Biochemist: A lone tyrosine lies on a strand of this site, amid mostly aliphatic side chains. The target is a polyhydroxyalkanoic acid system protein from Marinobacter, possibly just one domain: MSIIDIHRTHTLDKQHAREAAETLAADLSSRFAVTYAWEGDVMKIKRSGVQGQLTINHGDLHVYLELGLMLRPMKGRIAQEIESQLDQIIRV

The starting design is a 77-residue minibinder: DNHEKMAKLMEIKAEIIAYEVIHFILQIIVAALAKPGGSKKERKLIRKLRKKYDDKIEELEEEAEELEEELEEEEEQ

Here is the predicted structure of the unmutated complex.
Amino acid sequence: MSIIDIHRTHTLDKQHAREAAETLAADLSSRFAVTYAWEGDVMKIKRSGVQGQLTINHGDLHVYLELGLMLRPMKGRIAQEIESQLDQIIRV
Amino acid sequence: DNHEKMAKLMEIKAEIIAYEVIHFILQIIVAALAKPGGSKKERKLIRKLRKKYDDKIEELEEEAEELEEELEEEEEQ
């Protein structure tokens, strides 16, 4: 099992976050066959070959993914893509 | 040769899953961190990311379809 564990700090305000995120998650869940559930500020994510957690707090952002066998060769690419885009998102 | 095509198909399918998950995660993060009153920068970033990943996934899906057709033709022989 390969693990991706990405932490970032941010200064962005998430006050309007949950409702917009929930509407989008429902849409994307059906389009990409990704199931999700919220446990507090943590979104649990599941798809064939991937499971993980997305945590979005005031000042803290955490992406944790466990990759199954089929996706292990993709670990570096997935991590790099997420980190690169997160850095752009946080600086916007 | 048939083994190479099957291995490539599995790789492409893994890439599709990877980009779909990446797309899901990033869109949720952008939506969660969006500011009220919506900066044009934030909306442009959302659209740019969506186009990037939609285009990438479509390319991979087309490539996978071609390989699946090739494998089906060879299997029938």
């Amino acid at each position: 099992m390969s693990i991706i564990d990405i932490h970032r700090t941010h200064t962005l305000d998430k006050q309007h976050a949950r409702e917009a995120a929930e509407t989008l998650a429902a849409d994307l869940s059906s389009r990409f066959a990704v199931t999700y559930a919220w446990e507090g500020d943590v979104m649990k994510i599941k798809r064939s070959g991937v499971q993980g957690q997305l945590t979005i707090n005031h000042g803290d952002l955490h992406v944790y993914l466990e990759l199954g066998l089929m996706l292990r060769p993709m670990k570096g690419r997935i991590a790099q893509e997420i980190e690169s885009q997160l850095d752009q998102i946080i600086r916007v | 040769d048939n083994h190479e095509k099957m291995a490539k198909l599995m790789e492409i399918k893994a890439e599709i899953i990877a980009y779909e998950v990446i797309h899901f995660i990033l869109q949720i993060i952008v939506a969660a961190l969006a500011k009220p009153g919506g900066s044009k920068k934030e909306r442009k970033l959302i659209r740019k990311l969506r186009k990037k990943y939609d285009d990438k996934i479509e390319e991979l899906e087309e490539e996978a379809e071609e390989l699946e057709e090739e494998l089906e033709e060879e299997e029938e022989q």

Structural biologist: All the structures and outcomes here are computed, not measured. Edited residues belong to the binder, and their contact partners to the target.

Biochemist: The first mutant combines E15I, E20D and F24R.

Structural biologist: All lie on the binder's first helix. Glu15 pairs with target Arg77, Glu20 with Arg47, and Phe24 nestles among Leu28, Val34, Tyr36, Met43 and Ile45. Computed binding drops sharply, and no reliable pose emerges. Burying a charge in that greasy pocket is a likely cause.

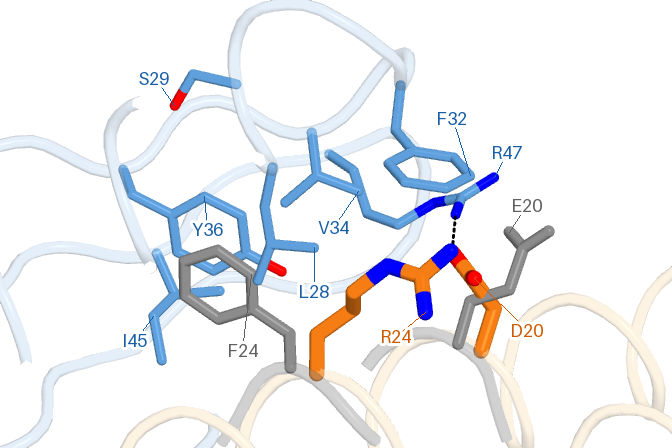
F24R and E20D near target Tyr36, Ile45 and Arg47, with old side chains gray, new ones orange and target residues blue. The close-ups each come from a single predicted structure, whose polar contacts are dashed; the text follows the consensus of the predictions, so the two can differ.

Biochemist: What about Q27W with A34H?

Structural biologist: Gln27 touches target Leu28, while Ala34, in the loop, has no regular partner. Predicted binding holds level. The tryptophan adds Leu24 and the histidine hydrogen-bonds to Ile89's backbone, but losses elsewhere may offset that.

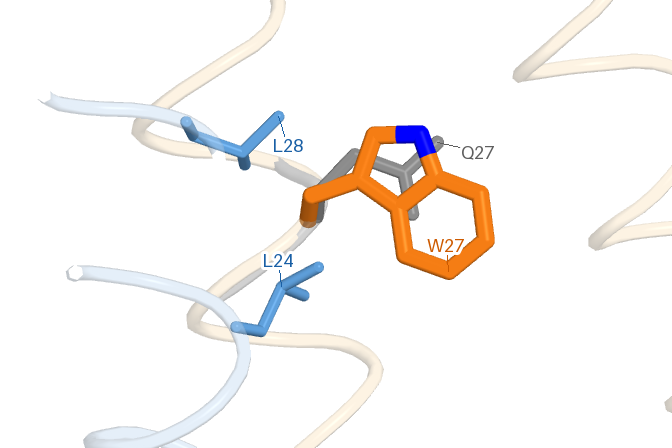
Q27W beside target Leu24 and Leu28.

Biochemist: And A18L, A32E and E42L?

Structural biologist: Ala18 meets target Met74 and Ile78, Ala32 meets Ala17 and Ile56, and Glu42 grazes Val92. The modelled interaction is about as strong as before. Leu18 reaches Leu71, Glu32 pairs with Arg18 and Leu42 rests on Val92, with no evident net benefit.

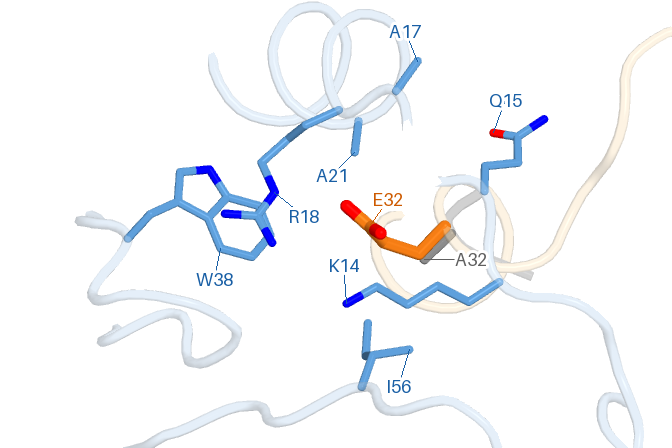
A32E near target Gln15, Arg18 and Ile56.

Biochemist: Next come I22F and L33N.

Structural biologist: Ile22 lies against target Ile78, Glu81 and Ile82, and Leu33 against Leu12. This mutant is predicted to bind far worse. Phe22 retains only Ile82, and Asn33 trades Leu12 for Ile89 and a hydrogen bond to its backbone. Both may sacrifice snug nonpolar packing.

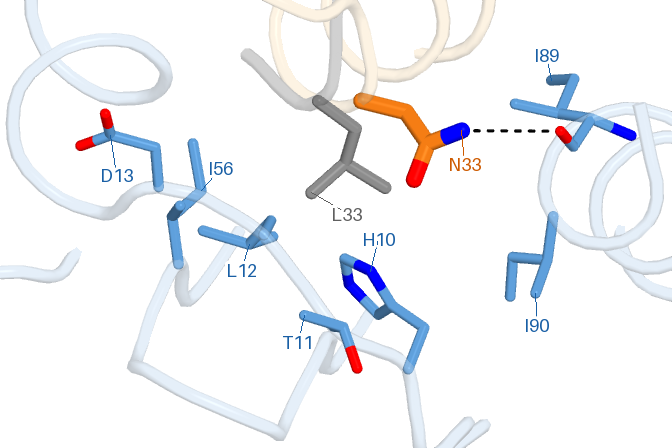
L33N near target Leu12 and Ile89.

Biochemist: How about A14F, A18M and L45Y?

Structural biologist: Ala14 touches target Met70, Ala18 touches Met74 and Ile78, and Leu45, on the second helix, touches Ile89. Computed binding hardly moves. Phe14 adds Leu71, Met18 keeps the same partners, and Tyr45 hydrogen-bonds to Gln85. These spots seem to accept bulk without needing it.

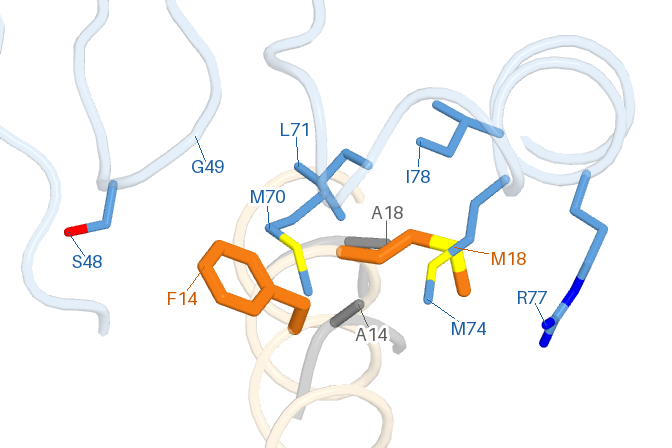
A18M and A14F near target Met70, Leu71, Met74 and Ile78.

Biochemist: Take I17L with E20M.

Structural biologist: Ile17 contacts target Arg47 and Leu71; Glu20 leans on Phe32 and pairs with Arg47. Binding is predicted to stay similar. Leu17 keeps both neighbors and Met20 keeps Phe32, so the lost salt bridge looks dispensable.

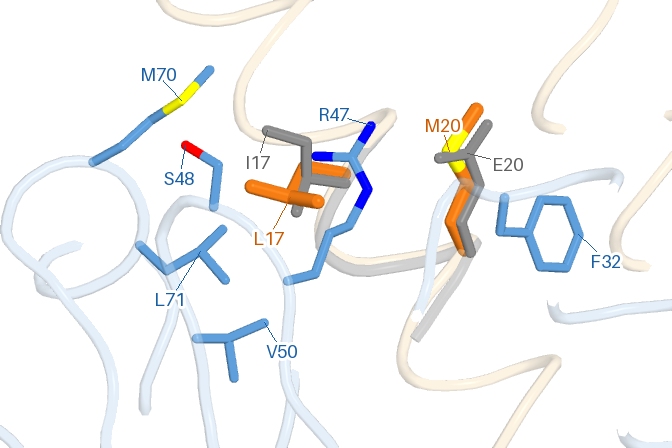
I17L and E20M near target Phe32, Arg47 and Leu71.

Biochemist: What of E20G, I29E and A32D?

Structural biologist: Glu20 has those same partners, Ile29 sits among target Leu54, Leu61 and Leu86, and Ala32 meets Ala17 and Ile56. The modelled interaction gets weaker, and the pose shifts. Gly20 loses contact, Glu29 pairs with Arg8, and Asp32 hydrogen-bonds to Thr11. A carboxylate probably suits that leucine cluster poorly.

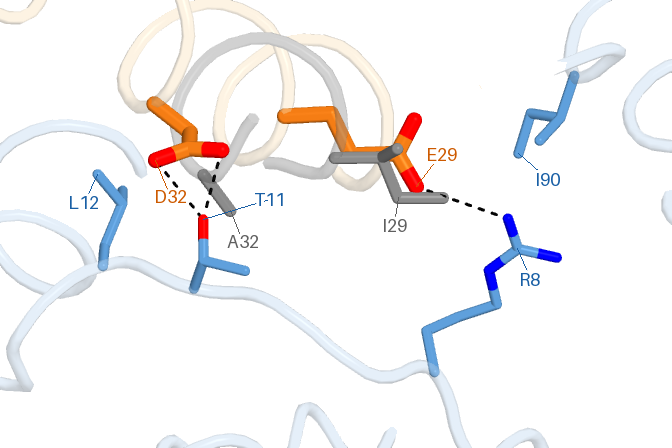
I29E and A32D near target Arg8, Thr11 and Leu12, with the old binder laid onto the new pose.

Biochemist: Then I17T, Q27L and E42Q?

Structural biologist: Ile17 rests on target Arg47 and Leu71, Gln27 on Leu28, and Glu42 only brushes Val92. These edits are predicted to boost binding, so all three carry forward in the current lead. Thr17 keeps its neighbors and hydrogen-bonds to Arg47, Leu27 meets Leu24, and Gln42 has no lasting contact. The hydroxyl or the added nonpolar surface could help, but neither is isolated.

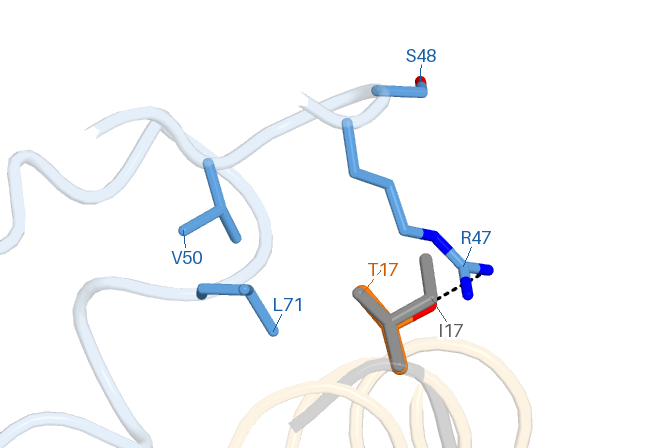
I17T beside target Arg47 and Leu71.

Biochemist: On that background, A18L and I57F?

Structural biologist: Ala18 touches target Ile78, and Ile57, on the second helix, touches Phe32. Computed binding falls steeply. Leu18 gains several neighbors, including Val50 and Leu67, but Phe57 scarcely reaches Phe32 and binder Thr17 loses its hydrogen bond. Leu18 was tolerated earlier, so I suspect Phe57 or crowding in this new context.

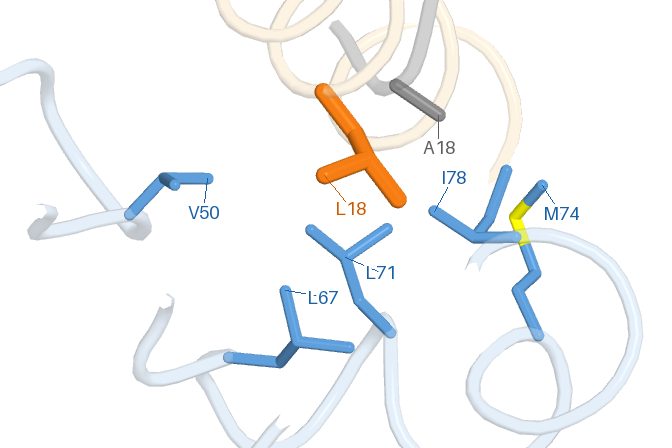
A18L among target Val50, Leu67, Leu71, Met74 and Ile78.

Biochemist: What happens with F24E and Y53D?

Structural biologist: Phe24 fills the pocket by target Tyr36, and Tyr53 hydrogen-bonds to Glu81. The mutant is predicted to bind much worse than the current lead. Glu24 turns to Phe32 and Arg47, while Asp53 just skims Gln85. A salt bridge to Arg47 apparently cannot repay the loss of two aromatic contacts.

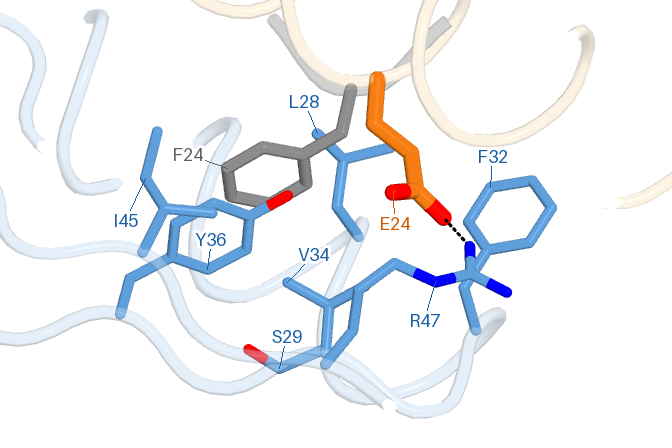
F24E near target Phe32, Tyr36 and Arg47.

Biochemist: Consider M10H, L26E and L33I.

Structural biologist: Met10 has no consistent partner, Leu26 touches target Ile82 and Gln85, and Leu33 touches Leu12, Lys14 and Ile56. Computed binding goes down. His10 stays unengaged, Ile33 swaps Lys14 for Leu61, and Glu26 loses Ile82. Placing charge against that nonpolar residue is the plausible cost.

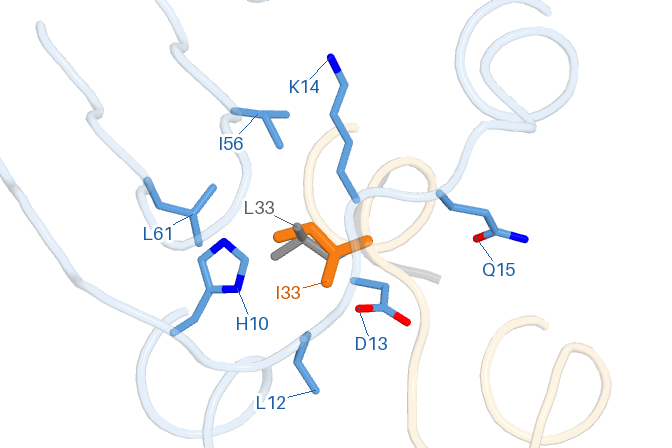
L33I near target Leu12, Ile56 and Leu61.

Biochemist: And E15Y, V30W and R50F?

Structural biologist: Glu15 touches target Met74 and pairs with Arg77, Val30 meets Ile89, and Arg50 pairs with Asp27 close to Arg31. The modelled interaction weakens greatly. Tyr15 keeps Met74, Trp30 keeps Ile89, and Phe50 barely reaches Arg31. Two salt bridges vanish with no polar replacement, which may explain it, as might the tryptophan's bulk.

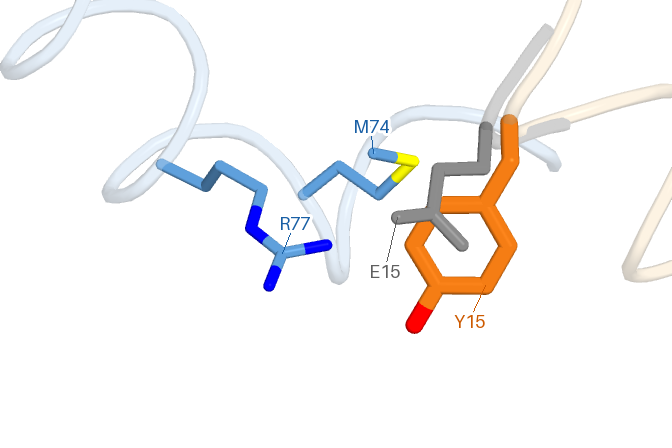
E15Y beside target Met74 and Arg77.

Biochemist: What about H23M with R50Y?

Structural biologist: His23 contacts target Leu28 and Phe32, and Arg50 sits between an attractive Asp27 and a like-charged Arg31. The modelled interaction gets stronger, and both edits join the current lead. Met23 rests on Phe32, while Tyr50 hydrogen-bonds to both Asp27 and Arg31. Its neutral hydroxyl, which phenylalanine lacks, probably serves both charges without repulsion, though Met23 may contribute too.

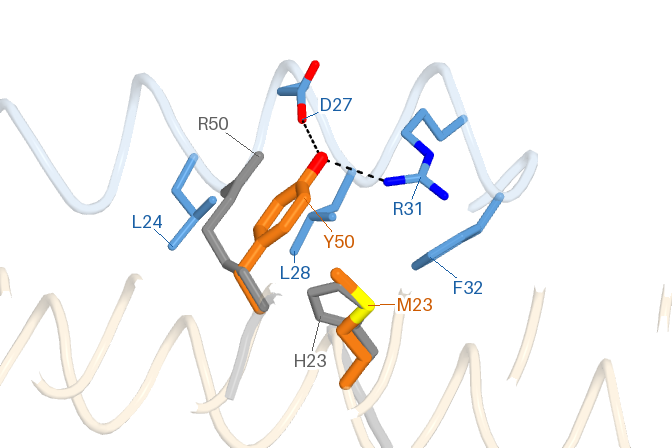
R50Y and H23M near target Asp27, Arg31 and Phe32.

Biochemist: From there, Y19F, A31R and P36L?

Structural biologist: Tyr19 grazes target Arg77, Ala31 sits against Ala21, and Pro36 brushes Leu12 and Val92. Together they are predicted to diminish binding. Phe19 loses touch, Arg31 of the binder hydrogen-bonds to Thr23, and Leu36 settles on Leu12. Binder Ala32 and Leu33 both leave Ile56, suggesting that the helix end and loop are displaced.

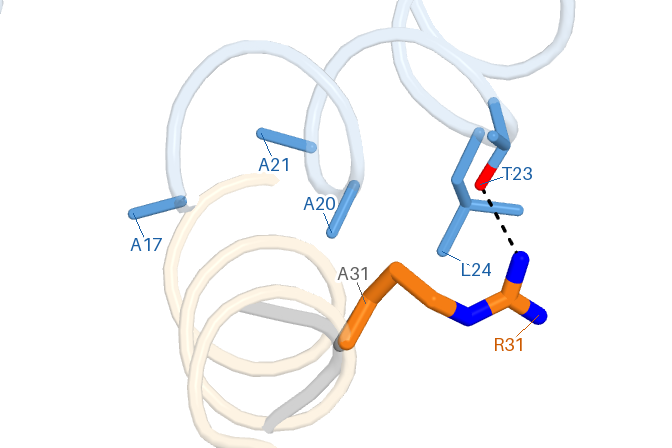
A31R near target Ala20, Ala21 and Thr23.

Biochemist: How do I29T and V30L fare?

Structural biologist: Ile29 contacts target Leu54, Leu61 and Leu86, and Val30 contacts Ile89. Computed binding is essentially unchanged. Thr29 gives up only Leu54, and Leu30 stays on Ile89. Threonine's branched shape presumably mimics isoleucine well enough.

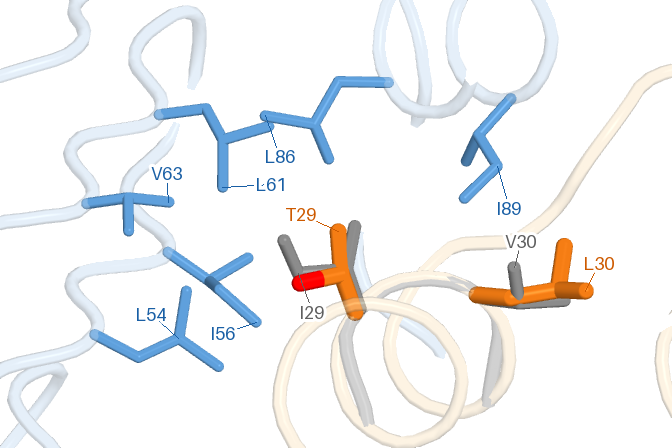
I29T and V30L near target Leu54, Leu61, Leu86 and Ile89.

Biochemist: Now Y19M with L26Y.

Structural biologist: Tyr19 makes glancing contact with target Arg77, and Leu26 lies on Ile82 and Gln85. Predicted binding is far worse. Met19 finds no partner, Tyr26 moves from Ile82 to Ile89, and binder Lys52 loses its salt bridge with Glu81. The ring may be too large for leucine's place.

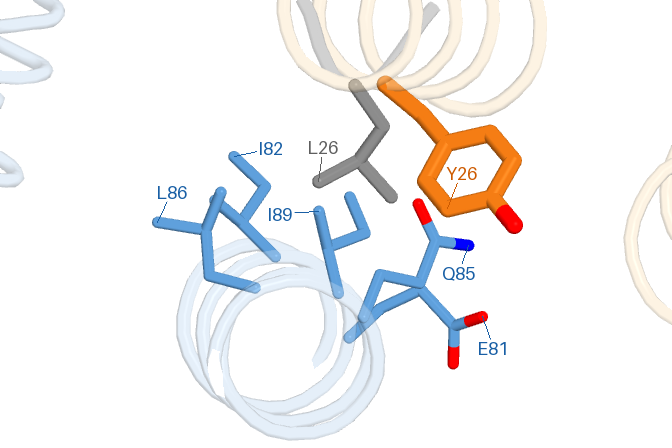
L26Y near target Ile82, Gln85 and Ile89.

Biochemist: And V21G with F24Q?

Structural biologist: Val21 touches target Val50, and Phe24 occupies its pocket beside Tyr36. The modelled interaction becomes much weaker, leaving no trustworthy pose. Glycine removes packing and can loosen a helix, but this also fits the pattern that polar replacements for Phe24, charged or not, accompany large predicted losses.

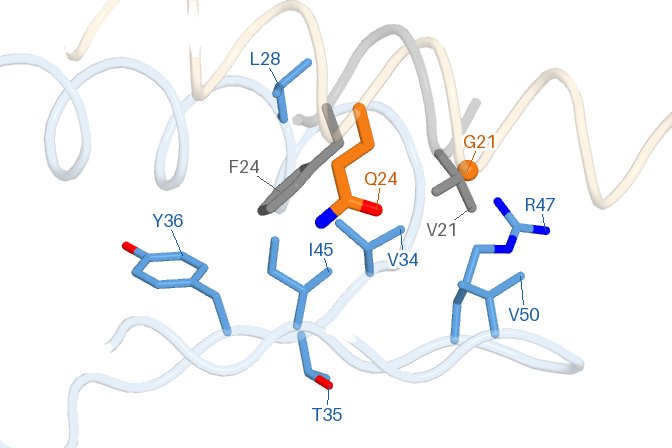
F24Q and V21G near target Tyr36, Ile45 and Val50.

Biochemist: What about E15Q, E20Q and I29T?

Structural biologist: The glutamates pair with target Arg77 and Arg47, and Ile29 sits in the leucine cluster. This mutant is predicted to bind about as well as the current lead. Both glutamines hydrogen-bond to the same arginines, and Thr29 again keeps Leu61 and Leu86. The negative charges seem unnecessary.

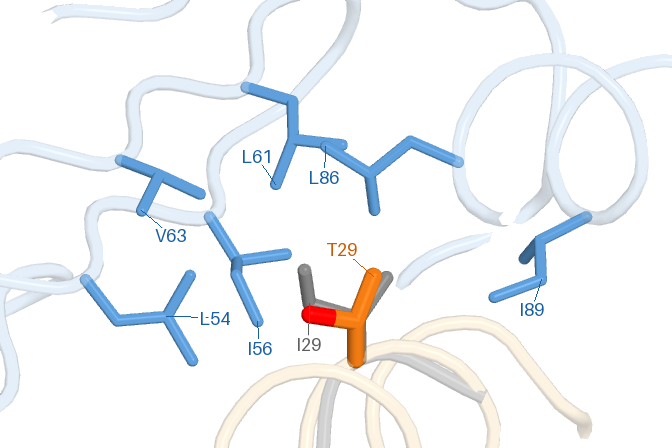
I29T among target Leu54, Leu61 and Leu86.

Biochemist: And L26K with I28L?

Structural biologist: Leu26 touches target Ile82 and Gln85; Ile28 touches Ala25, Met43 and Leu54. Computed binding goes down substantially. Lys26 pairs with Glu81 as binder Lys52 loses that partner, and the new leucine adds Ala21 and Leu24 as binder Phe24 loses Tyr36. The gains may come at the expense of a better fit.

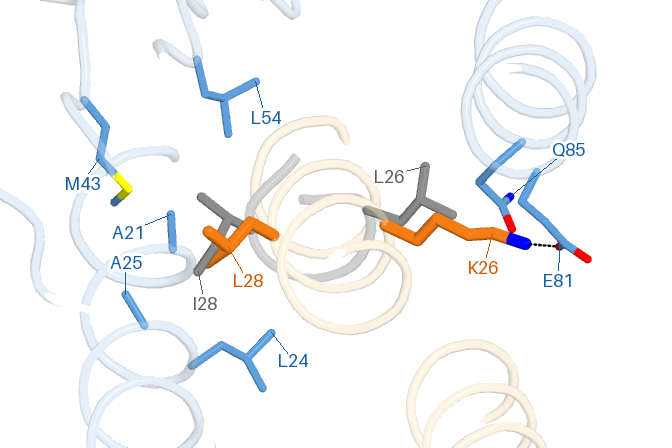
I28L and L26K near target Leu24, Met43, Leu54 and Glu81.

Biochemist: Which design comes out best overall?

Structural biologist: The one carrying I17T, H23M, Q27L, E42Q and R50Y. It has a confidently modelled interface and is predicted to bind far better than the start. Its sequence is: DNHEKMAKLMEIKAEITAYEVIMFILLIIVAALAKPGGSKKQRKLIRKLYKKYDDKIEELEEEAEELEEELEEEEEQ

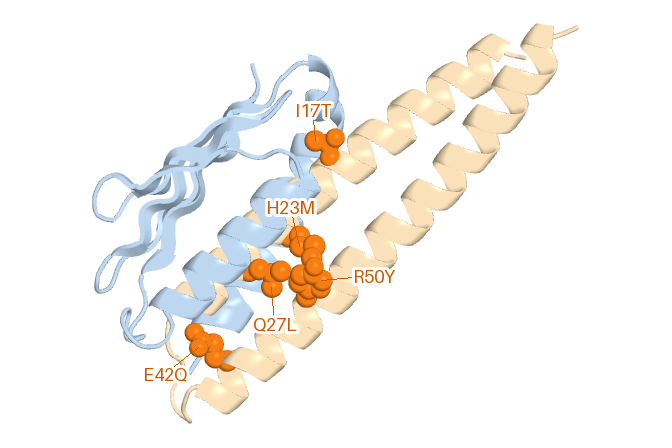
The final complex, with the target pale blue, the binder pale orange and side chains that differ from the start as orange spheres.

Biochemist: So what does this target want from a binder?

Structural biologist: The predictions favor a nonpolar helix face, with Phe24 in the pocket by target Tyr36 and aliphatic residues at binder positions 21, 22, 26, 28 and 29, although threonine passes at 29. Leu33 extends that face into the loop. Around it, they favor Thr17 by target Arg47, Met23 on Phe32, Leu27 on Leu24 and Leu28, and Tyr50 bridging Asp27 and Arg31. Binder positions 15 and 20 accept glutamate or glutamine. Since edits came in groups, individual credit is an inference, but the things to avoid appear to be polar residues at 24, charges at 26 or 29, and aromatic rings at 22 or 26.